Mutating a minibinder against a bacterial BFN domain

The target is a BFN domain-containing protein from the Terrabacteria group.

Target sequence: MGYHLRGLLLPAGVALSTDLPVVTLNQGIRLIPLTEDVLDALPAAPTGDLETKTLTHLTAPLAALITHLSQADRVAYVEAEYFGGTGTQVAAVWDGGRLIWGPEQGKLGPINHALRLLGVRRVPGQDEFERAGLNRYRHLEDWLE

Starting binder sequence: MSEEITKKELELALELSASMIKERDITKEELIAALRDIRDNGEGTFKRPFYYYGFDEEETYDLVSKFLNWLDSQ

Co-folded model of the target and the binder:
Amino acid sequence: MGYHLRGLLLPAGVALSTDLPVVTLNQGIRLIPLTEDVLDALPAAPTGDLETKTLTHLTAPLAALITHLSQADRVAYVEAEYFGGTGTQVAAVWDGGRLIWGPEQGKLGPINHALRLLGVRRVPGQDEFERAGLNRYRHLEDWLE
Amino acid sequence: MSEEITKKELELALELSASMIKERDITKEELIAALRDIRDNGEGTFKRPFYYYGFDEEETYDLVSKFLNWLDSQ
């Protein structure tokens, strides 16, 4: 049994300028699931000036998308992959085309931190991951069906 | 579900427990009570964090039961 997520997370309250699939989560957080089909559909883009050190899937088209979306408000990139309790998360946050936090890798915590930067609030017993509703599905493709 | 916990299982249970306490703003006592509820009743919203870490229901019950048995023996 596993959990797999790769996506862009965006705060509530701004209209998104994108043709990509957008899923609304709790507290108005939006998710763009980055399936291979979504990634393959991105327009070609010149290599940008984004600095990343641990983000293996950050291609020039994806960097251009993050730069564009982050002009309106913060954008988080998140990865999570687990199988049988083994796995990791990665998260990073951009604003105005600039990396403002991360990338950070860890067994727990990076996605919670990114969600806090997008305005998600937790309550005792529930972390930001659950509060945002990232528990809705376990497999990346399920977000688009 | 009464097999002894392995070293790797214990390390995982301790790591997940510490992370859950920190990331969910709960006490150690609250965590242990929630784990007992999983073992004894097969219920509770606390099973959801295990699912996000890639456990199925049987794996969750197995690890939780082994970990609680280990704690009781300390």
């Amino acid at each position: 049994m596993g959990y797999h997520l790769r996506g862009l997370l965006l705060p509530a309250g701004v209209a998104l300028s994108t043709d990509l699939p957008v899923v609304t989560l709790n507290q108005g957080i939006r998710l763009i699931p980055l399936t291979e089909d979504v990634l393959d559909a991105l327009p070609a883009a010149p290599t940008g000036d984004l600095e990343t050190k641990t983000l293996t899937h950050l291609t020039a088209p994806l960097a251009a998308l993050i730069t564009h979306l982050s002009q309106a408000d913060r954008v988080a990139y998140v990865e999570a992959e687990y199988f049988g309790g083994t796995g990791t998360q990665v998260a990073a946050v951009w604003d105005g085309g600039r990396l403002i936090w991360g990338p950070e890798q860890g067994k727990l915590g990076p996605i919670n931190h990114a969600l806090r930067l997008l305005g998600v609030r937790r309550v005792p017993g529930q972390d930001e991951f659950e509060r945002a509703g990232l528990n809705r599905y376990r497999h990346l493709e399920d977000w688009l069906e | 579900m009464s097999e002894e916990i392995t070293k790797k299982e214990l390390e995982l249970a301790l790591e997940l427990s510490a992370s859950m306490i920190k990331e969910r703003d709960i006490t150690k006592e609250e965590l242990i009570a929630a784990l007992r509820d999983i073992r004894d009743n097969g219920e509770g919203t606390f099973k959801r964090p295990f699912y996000y870490y890639g456990f199925d229901e049987e794996e969750t019950y197995d690890l939780v039961s082994k970990f609680l048995n280990w704690l009781d023996s300390q």

All structures and effects described here are computed predictions, and none has been measured in the laboratory.

What does R48Q, in helix 3 of the starting binder, do to predicted affinity?

Result: Predicted affinity is about the same. The mutation replaces a long, positive side chain with a shorter, neutral one. Neither version can be placed reliably on the target, so there are no contacts to compare. The starting design remains the current lead.

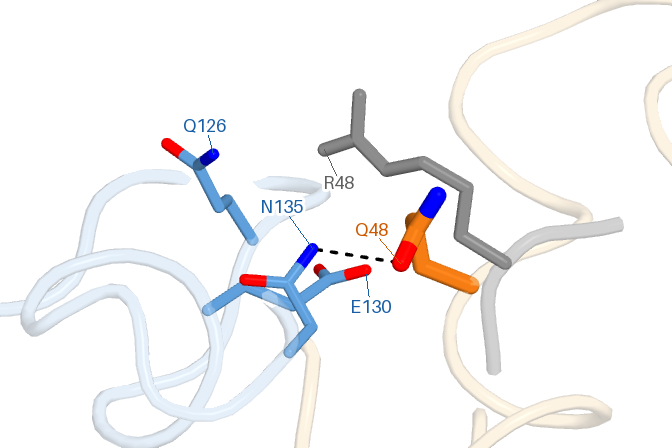
R48Q with target Gln126, Glu130 and Asn135, showing the old side chain in gray, the new one in orange and target residues in blue. Only one of the repeated predictions is pictured each time, with dashes for its possible hydrogen bonds; the text follows the consensus of the predictions, so the two can differ.

How does the binder respond to E23K, a charge reversal in helix 1?

Result: Predicted affinity decreases. The binding position is uncertain with either glutamate or lysine, so contacts cannot explain the loss. One possibility is that this part of the binder faces positive charge on the target, which would repel lysine. The mutation is dropped.

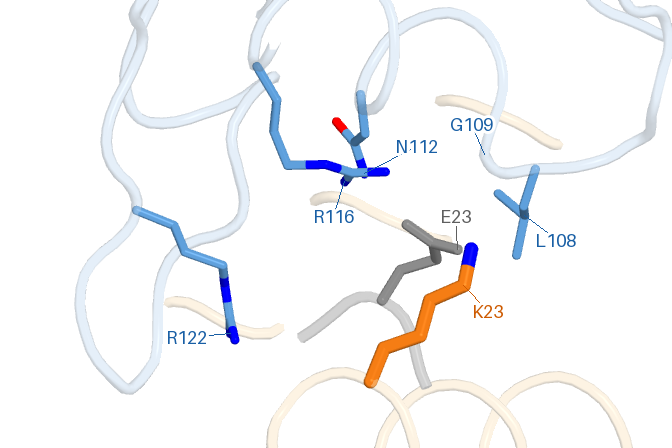
E23K with target Leu108, Gly109, Asn112, Arg116 and Arg122.

What happens with R24Y, at the next position in helix 1?

Result: Predicted affinity increases. The binder, previously without a well-defined position, now settles onto the target. Its Tyr24 lies against target Leu108, Arg122 and Asp127 and forms a hydrogen bond with Asp127. Tyrosine plausibly suits this mixed patch because its ring covers nonpolar surface while its hydroxyl can engage a carboxylate. Removing a positive charge near target Arg122 may also help. This variant becomes the current lead.

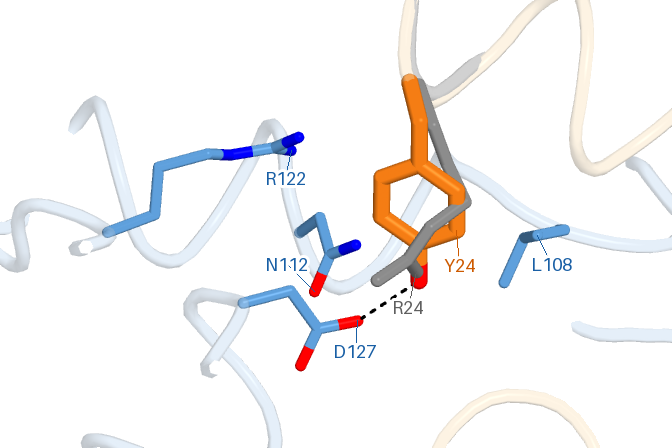
R24Y with target Leu108, Asn112, Arg122 and Asp127, the old binder laid onto the new pose.

What is the effect of Y53N, in helix 3 of the current lead?

Result: Predicted affinity is much lower. Binder Tyr53 rests against target Tyr82 and Lys107, and its backbone forms a hydrogen bond with the backbone of target Gly85. With asparagine, the complex loses its defined arrangement. Asparagine has the same backbone groups, so the likely cause is the missing ring, which may help hold that backbone in place. Tyr53 stays.

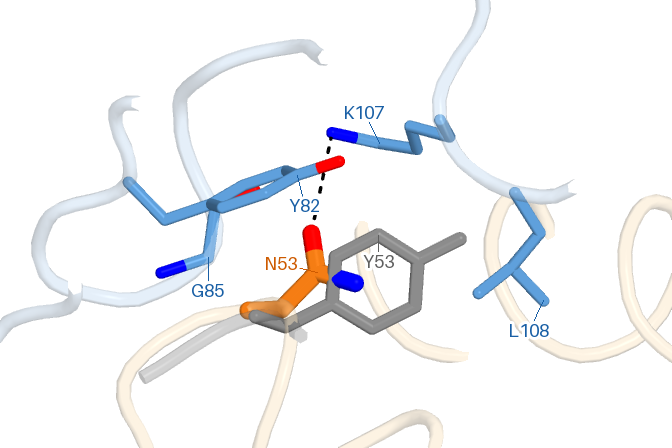
Y53N with target Tyr82, Gly85, Lys107 and Leu108.

How does F55N, in the loop after helix 3, fare?

Result: Predicted affinity decreases sharply. Binder Phe55 covers target Gly84 and Gly85, and its backbone forms a hydrogen bond with target Arg138. The asparagine variant cannot be positioned with any certainty. Glycines leave the backbone exposed for a flat ring to lie on, and this particular lead seems to depend on that support. It keeps Phe55.

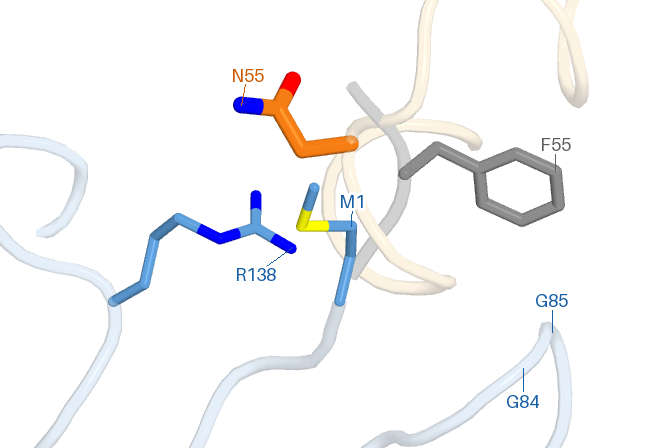
F55N with target Met1, Gly84, Gly85 and Arg138.

What follows from E23D, which shortens an acidic side chain in helix 1?

Result: The mutation is predicted to be harmful. In the current lead, binder Glu23 touches target Leu108, forms a hydrogen bond with Asn112 and makes salt bridges with Arg116 and Arg122, although target Glu128 places a like charge nearby. With aspartate, no dependable binding position emerges. Together with E23K, this suggests that the site needs both negative charge and the reach of glutamate. Glu23 is retained.

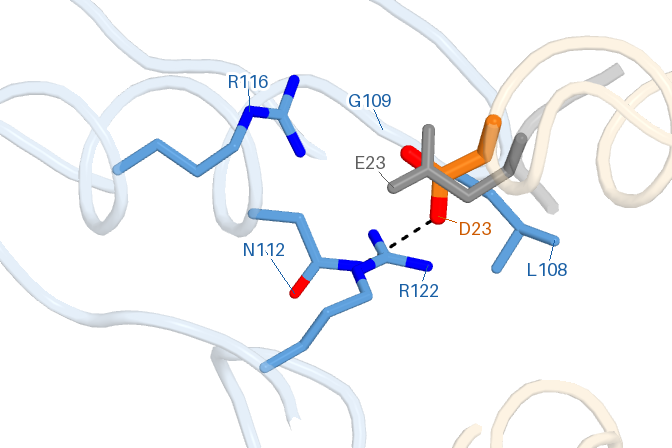
E23D with target Leu108, Gly109, Asn112, Arg116 and Arg122.

What happens when Y51L in helix 3 is combined with F55N?

Result: Predicted affinity is lower. Binder Tyr51 lies against target Asn135 and Arg138, whereas Leu51 only grazes Arg138. Asn55 gives up the contacts of Phe55 and just brushes target Met1 and Gly2. Binder Glu59 also loses its hydrogen bond to the backbone of target Met1. The smaller side chains appear to leave this edge of the interface loose. Since F55N is damaging alone, the loss cannot be pinned on leucine. The current lead stands.

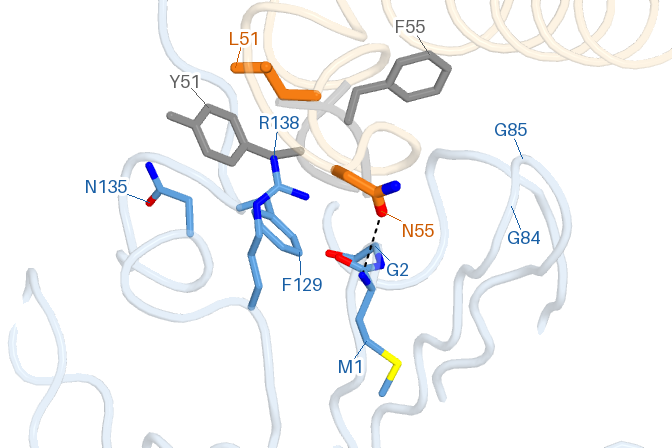
Y51L and F55N with target Met1, Gly2, Gly84, Gly85, Phe129, Asn135 and Arg138.

How do R48K and Y52K, both in helix 3, affect the design?

Result: Predicted affinity decreases. Binder Arg48 runs along target Gly125, Gln126, Asp127 and Glu130, with a hydrogen bond to the Gly125 backbone and salt bridges to the acidic residues. Binder Tyr52 contacts target Leu108, Asp127 and Phe129, forming a hydrogen bond with Asp127. With the lysines, the placement becomes unreliable. A charged group may fit poorly beside Leu108 and Phe129, and lysine cannot reproduce the hydrogen bonding of arginine, but the two effects are not separated. Neither mutation is kept.

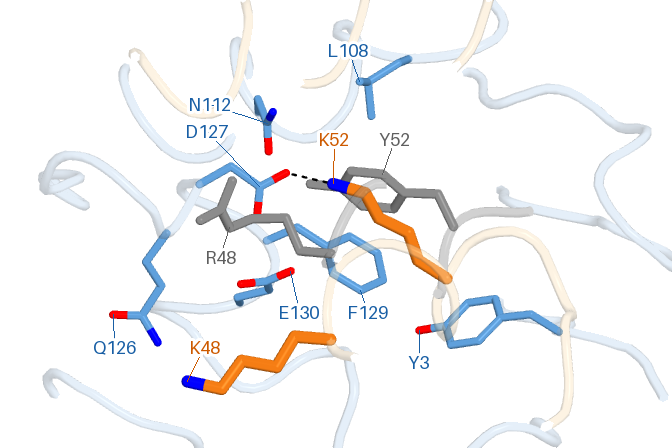
R48K and Y52K with target Tyr3, Leu108, Asn112, Gln126, Asp127, Phe129 and Glu130.

What do Y51W and F55Y, which enlarge two aromatic side chains, do together?

Result: The pair is predicted to be harmful. Binder Trp51 keeps target Asn135 and Arg138 and adds Tyr3 and Phe129, while binder Tyr52 gains target Tyr82. However, Tyr55 leaves the target glycines and retains only slight contact with Arg138. Binder Tyr24 loses target Leu108, and the hydrogen bonds from binder Tyr52 to target Asp127 and from binder Glu59 to target Met1 disappear. Added contact in one place seems to cost fit elsewhere. The current lead is unchanged.

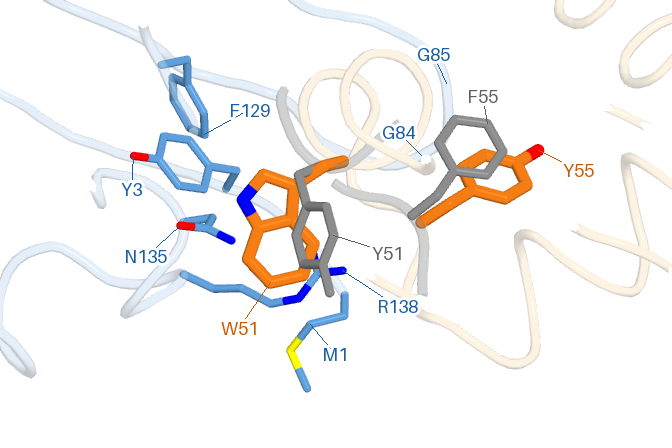
Y51W and F55Y with target Met1, Tyr3, Gly84, Gly85, Phe129, Asn135 and Arg138.

What happens when L16W in helix 1 is combined with F55N?

Result: Predicted affinity is higher. Binder Leu16 has no consistent contact with the target, but Trp16 reaches target Tyr82, Lys107 and Leu108 and forms a hydrogen bond with the Gly85 backbone. Its broad ring system and ring NH can supply both kinds of interaction. Asn55 only skims target Gly84, Gly85 and Arg138.

Nearby, binder Tyr51 trades its packing against target Asn135 and Arg138 for a backbone hydrogen bond to Arg138. Binder Tyr52 exchanges target Leu108 for Asn135, and binder Tyr53 gains a hydrogen bond to target Gln89. Because F55N alone is harmful on the same lead, Trp16 probably drives the gain, perhaps by providing an anchor that makes Phe55 dispensable. Both mutations enter the current lead.

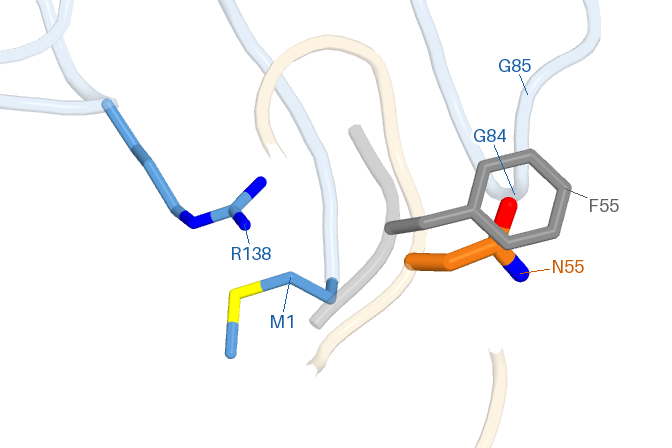
F55N with target Met1, Gly84, Gly85 and Arg138.

What does R48Q do in the current lead, which now carries R24Y, L16W and F55N?

Result: Predicted affinity increases greatly. Here binder Arg48 contacts only target Glu130, with which it forms a salt bridge. Gln48 instead makes hydrogen bonds with target Gln89, Asn112 and Asp127 and nestles against Leu108 and Phe129. The binder shifts, bringing its Phe46 against target Gly125, Gln126 and Asp127. In exchange, binder Tyr52 loses target Asn135, and binder Tyr53 loses Tyr82 and Gln89.

A neutral amide can both donate and accept hydrogen bonds, which probably suits this partly nonpolar site. The same mutation makes no appreciable difference in the starting design, so its benefit seems to require other residues to position the binder first. The variant becomes the current lead.

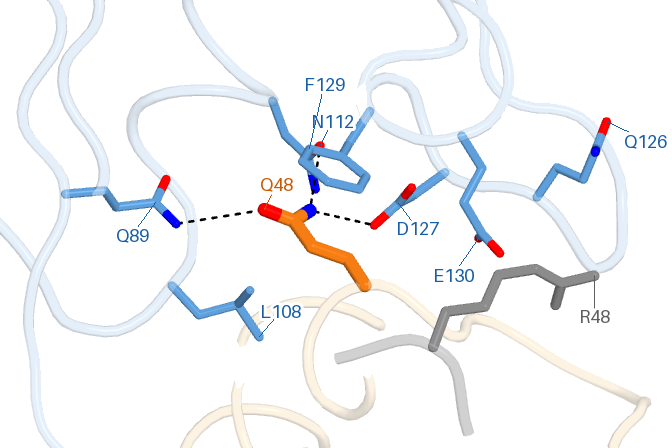
R48Q with target Gln89, Leu108, Asn112, Gln126, Asp127, Phe129 and Glu130.

How does K22E, a charge reversal in helix 1, turn out?

Result: Predicted affinity is lower. Neither lysine nor glutamate at this binder position makes lasting contact with the target. The backbone hydrogen bond from binder Asn55 to target Arg138 is lost, but local contacts do not explain why, and the effect may be indirect. Lys22 stays.

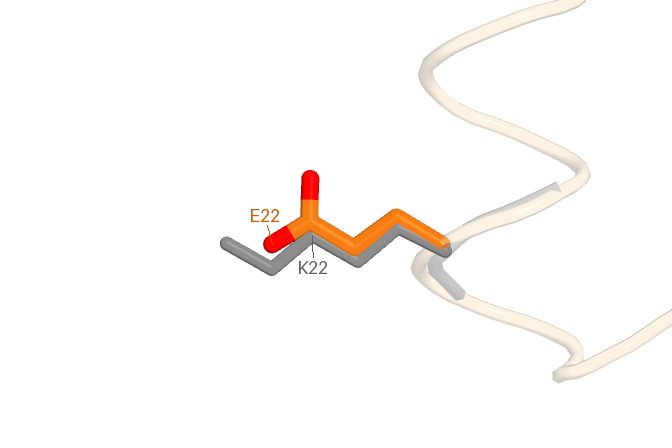
K22E, with no target residue close enough to be drawn.

What is the effect of E57D, in helix 4?

Result: Predicted affinity decreases. Binder Glu57 makes only marginal contact with target Arg138, whereas Asp57 forms a salt bridge with it. At the same time, the backbone of binder Asn55 loses its hydrogen bond to Arg138. Aspartate may draw the arginine away from a more useful partner, so a new salt bridge need not be a net gain. The current lead keeps Glu57.

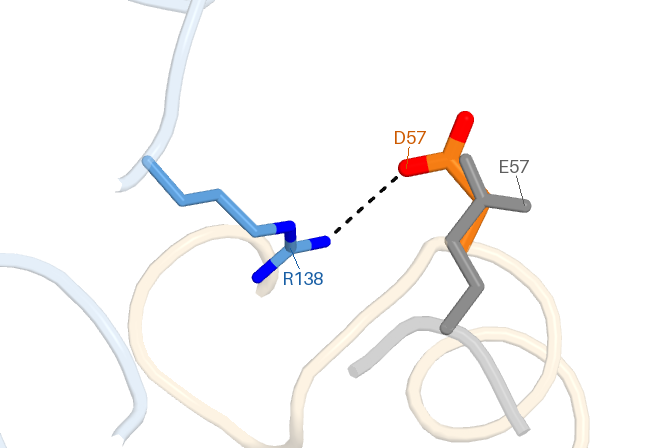
E57D with target Arg138.

How does the design fare with E15Q and E23P in helix 1, plus Y52N in helix 3?

Result: Predicted affinity is far lower, and the binder no longer has a clear position on the target. In the current lead, binder Glu15 forms a salt bridge with target Lys107, while binder Glu23 engages target Leu108, Asn112 and Arg122. Binder Tyr52 sits against target Tyr3, Tyr82 and Phe129, with a hydrogen bond between its backbone and that of Gly85. The mutations remove two charges and a ring, and proline can also disrupt a helix. Any of these could contribute, and none is carried forward.

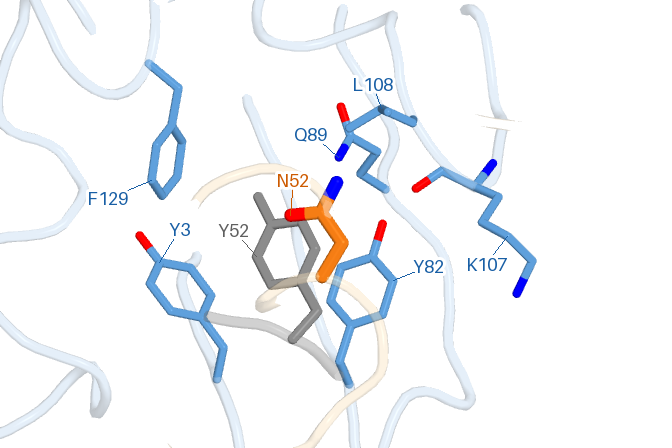
Y52N with target Tyr3, Tyr82, Gln89, Lys107, Leu108 and Phe129, the variant laid onto the earlier design's pose.

How does the design fare with Y51L and Y52M in helix 3, plus D62N in helix 4?

Result: Predicted affinity increases. Binder Leu51 loses the hydrogen bond that tyrosine makes with target Asn135, but keeps the backbone bond to Arg138 and extends its packing from Phe129 and Asn135 to Tyr3 and Arg138. Binder Met52 preserves the contacts of Tyr52, suggesting that a flexible nonpolar chain can replace the ring. Binder position 62 stays clear of the target with either residue.

Elsewhere, binder Glu23 gains a backbone hydrogen bond to target Arg122, and binder Lys47 meets target Glu130. Binder Tyr24 loses target Arg122, and binder Phe46 loses Gly125 and Gln126. The slimmer side chains may seat helix 3 more closely, though this variant cannot divide the credit. All three mutations join the current lead.

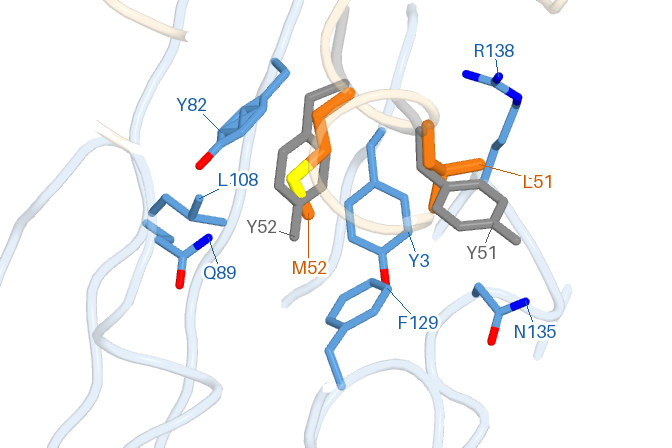
Y51L and Y52M with target Tyr3, Tyr82, Gln89, Leu108, Phe129, Asn135 and Arg138.

What happens with L51Y, which restores the original residue at that position?

Result: Predicted affinity decreases steeply. Binder Tyr51 regains its hydrogen bond with target Asn135 and keeps the backbone bond to Arg138, but loses the packing of leucine against Tyr3, Phe129 and Arg138. Binder Glu23 also loses its backbone bond to target Arg122. This isolates Leu51 as important here, probably because a compact nonpolar fit outweighs the extra hydrogen bond. Its poor showing in the earlier pair with F55N suggests that this advantage depends on the surrounding residues. Leu51 stays.

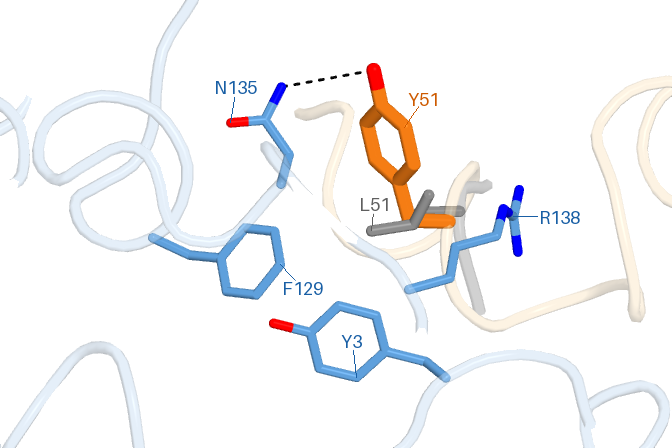
L51Y with target Tyr3, Phe129, Asn135 and Arg138.

The best design overall carries L16W, R24Y, R48Q, Y51L, Y52M, F55N and D62N. Its predicted affinity is much higher than that of the starting binder, and its interface is modelled with confidence.

Final binder sequence: MSEEITKKELELALEWSASMIKEYDITKEELIAALRDIRDNGEGTFKQPFLMYGNDEEETYNLVSKFLNWLDSQ

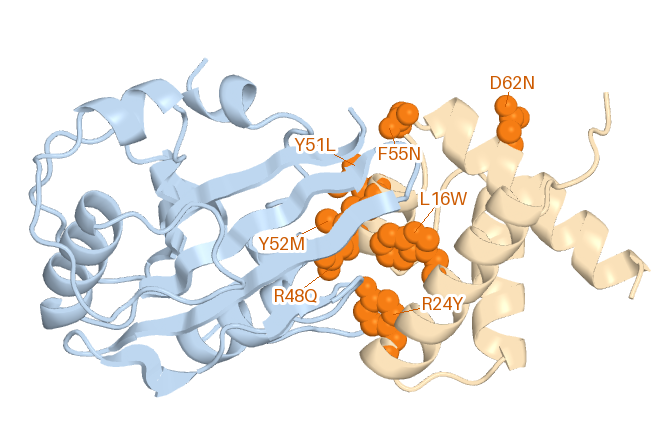
The whole final complex, with the target in pale blue, the binder in pale orange and side chains that differ from the start as orange spheres.

The predictions favor a binder that surrounds target Leu108 and covers the aromatic patch of Tyr3, Tyr82 and Phe129. In binder helix 1, this means a large aromatic side chain at position 16 beside target Tyr82, and tyrosine at 24 reaching target Asp127. Glutamates at binder positions 15 and 23 pair with target Lys107 and Arg122, with the clearer evidence at 23. In helix 3, the predictions favor a neutral amide at 48 among target Gln89, Asn112 and Asp127, compact leucine at 51, and a sizeable, largely nonpolar side chain such as methionine at 52. Tyrosine at 53 is worth keeping, as are the backbone hydrogen bonds from binder residues 51 to 55 to target Gly85 and Arg138.

The predictions disfavor shortening or reversing the charge of binder Glu23, putting an acid at 22, or returning a bulky ring to 51 in the final design. Variants with lysine or asparagine at 52 also fare poorly, although neither is tried alone. Removing binder Phe55 is favored only alongside Trp16, and a salt bridge to target Arg138 is best avoided if it costs that residue's hydrogen bond to the binder backbone.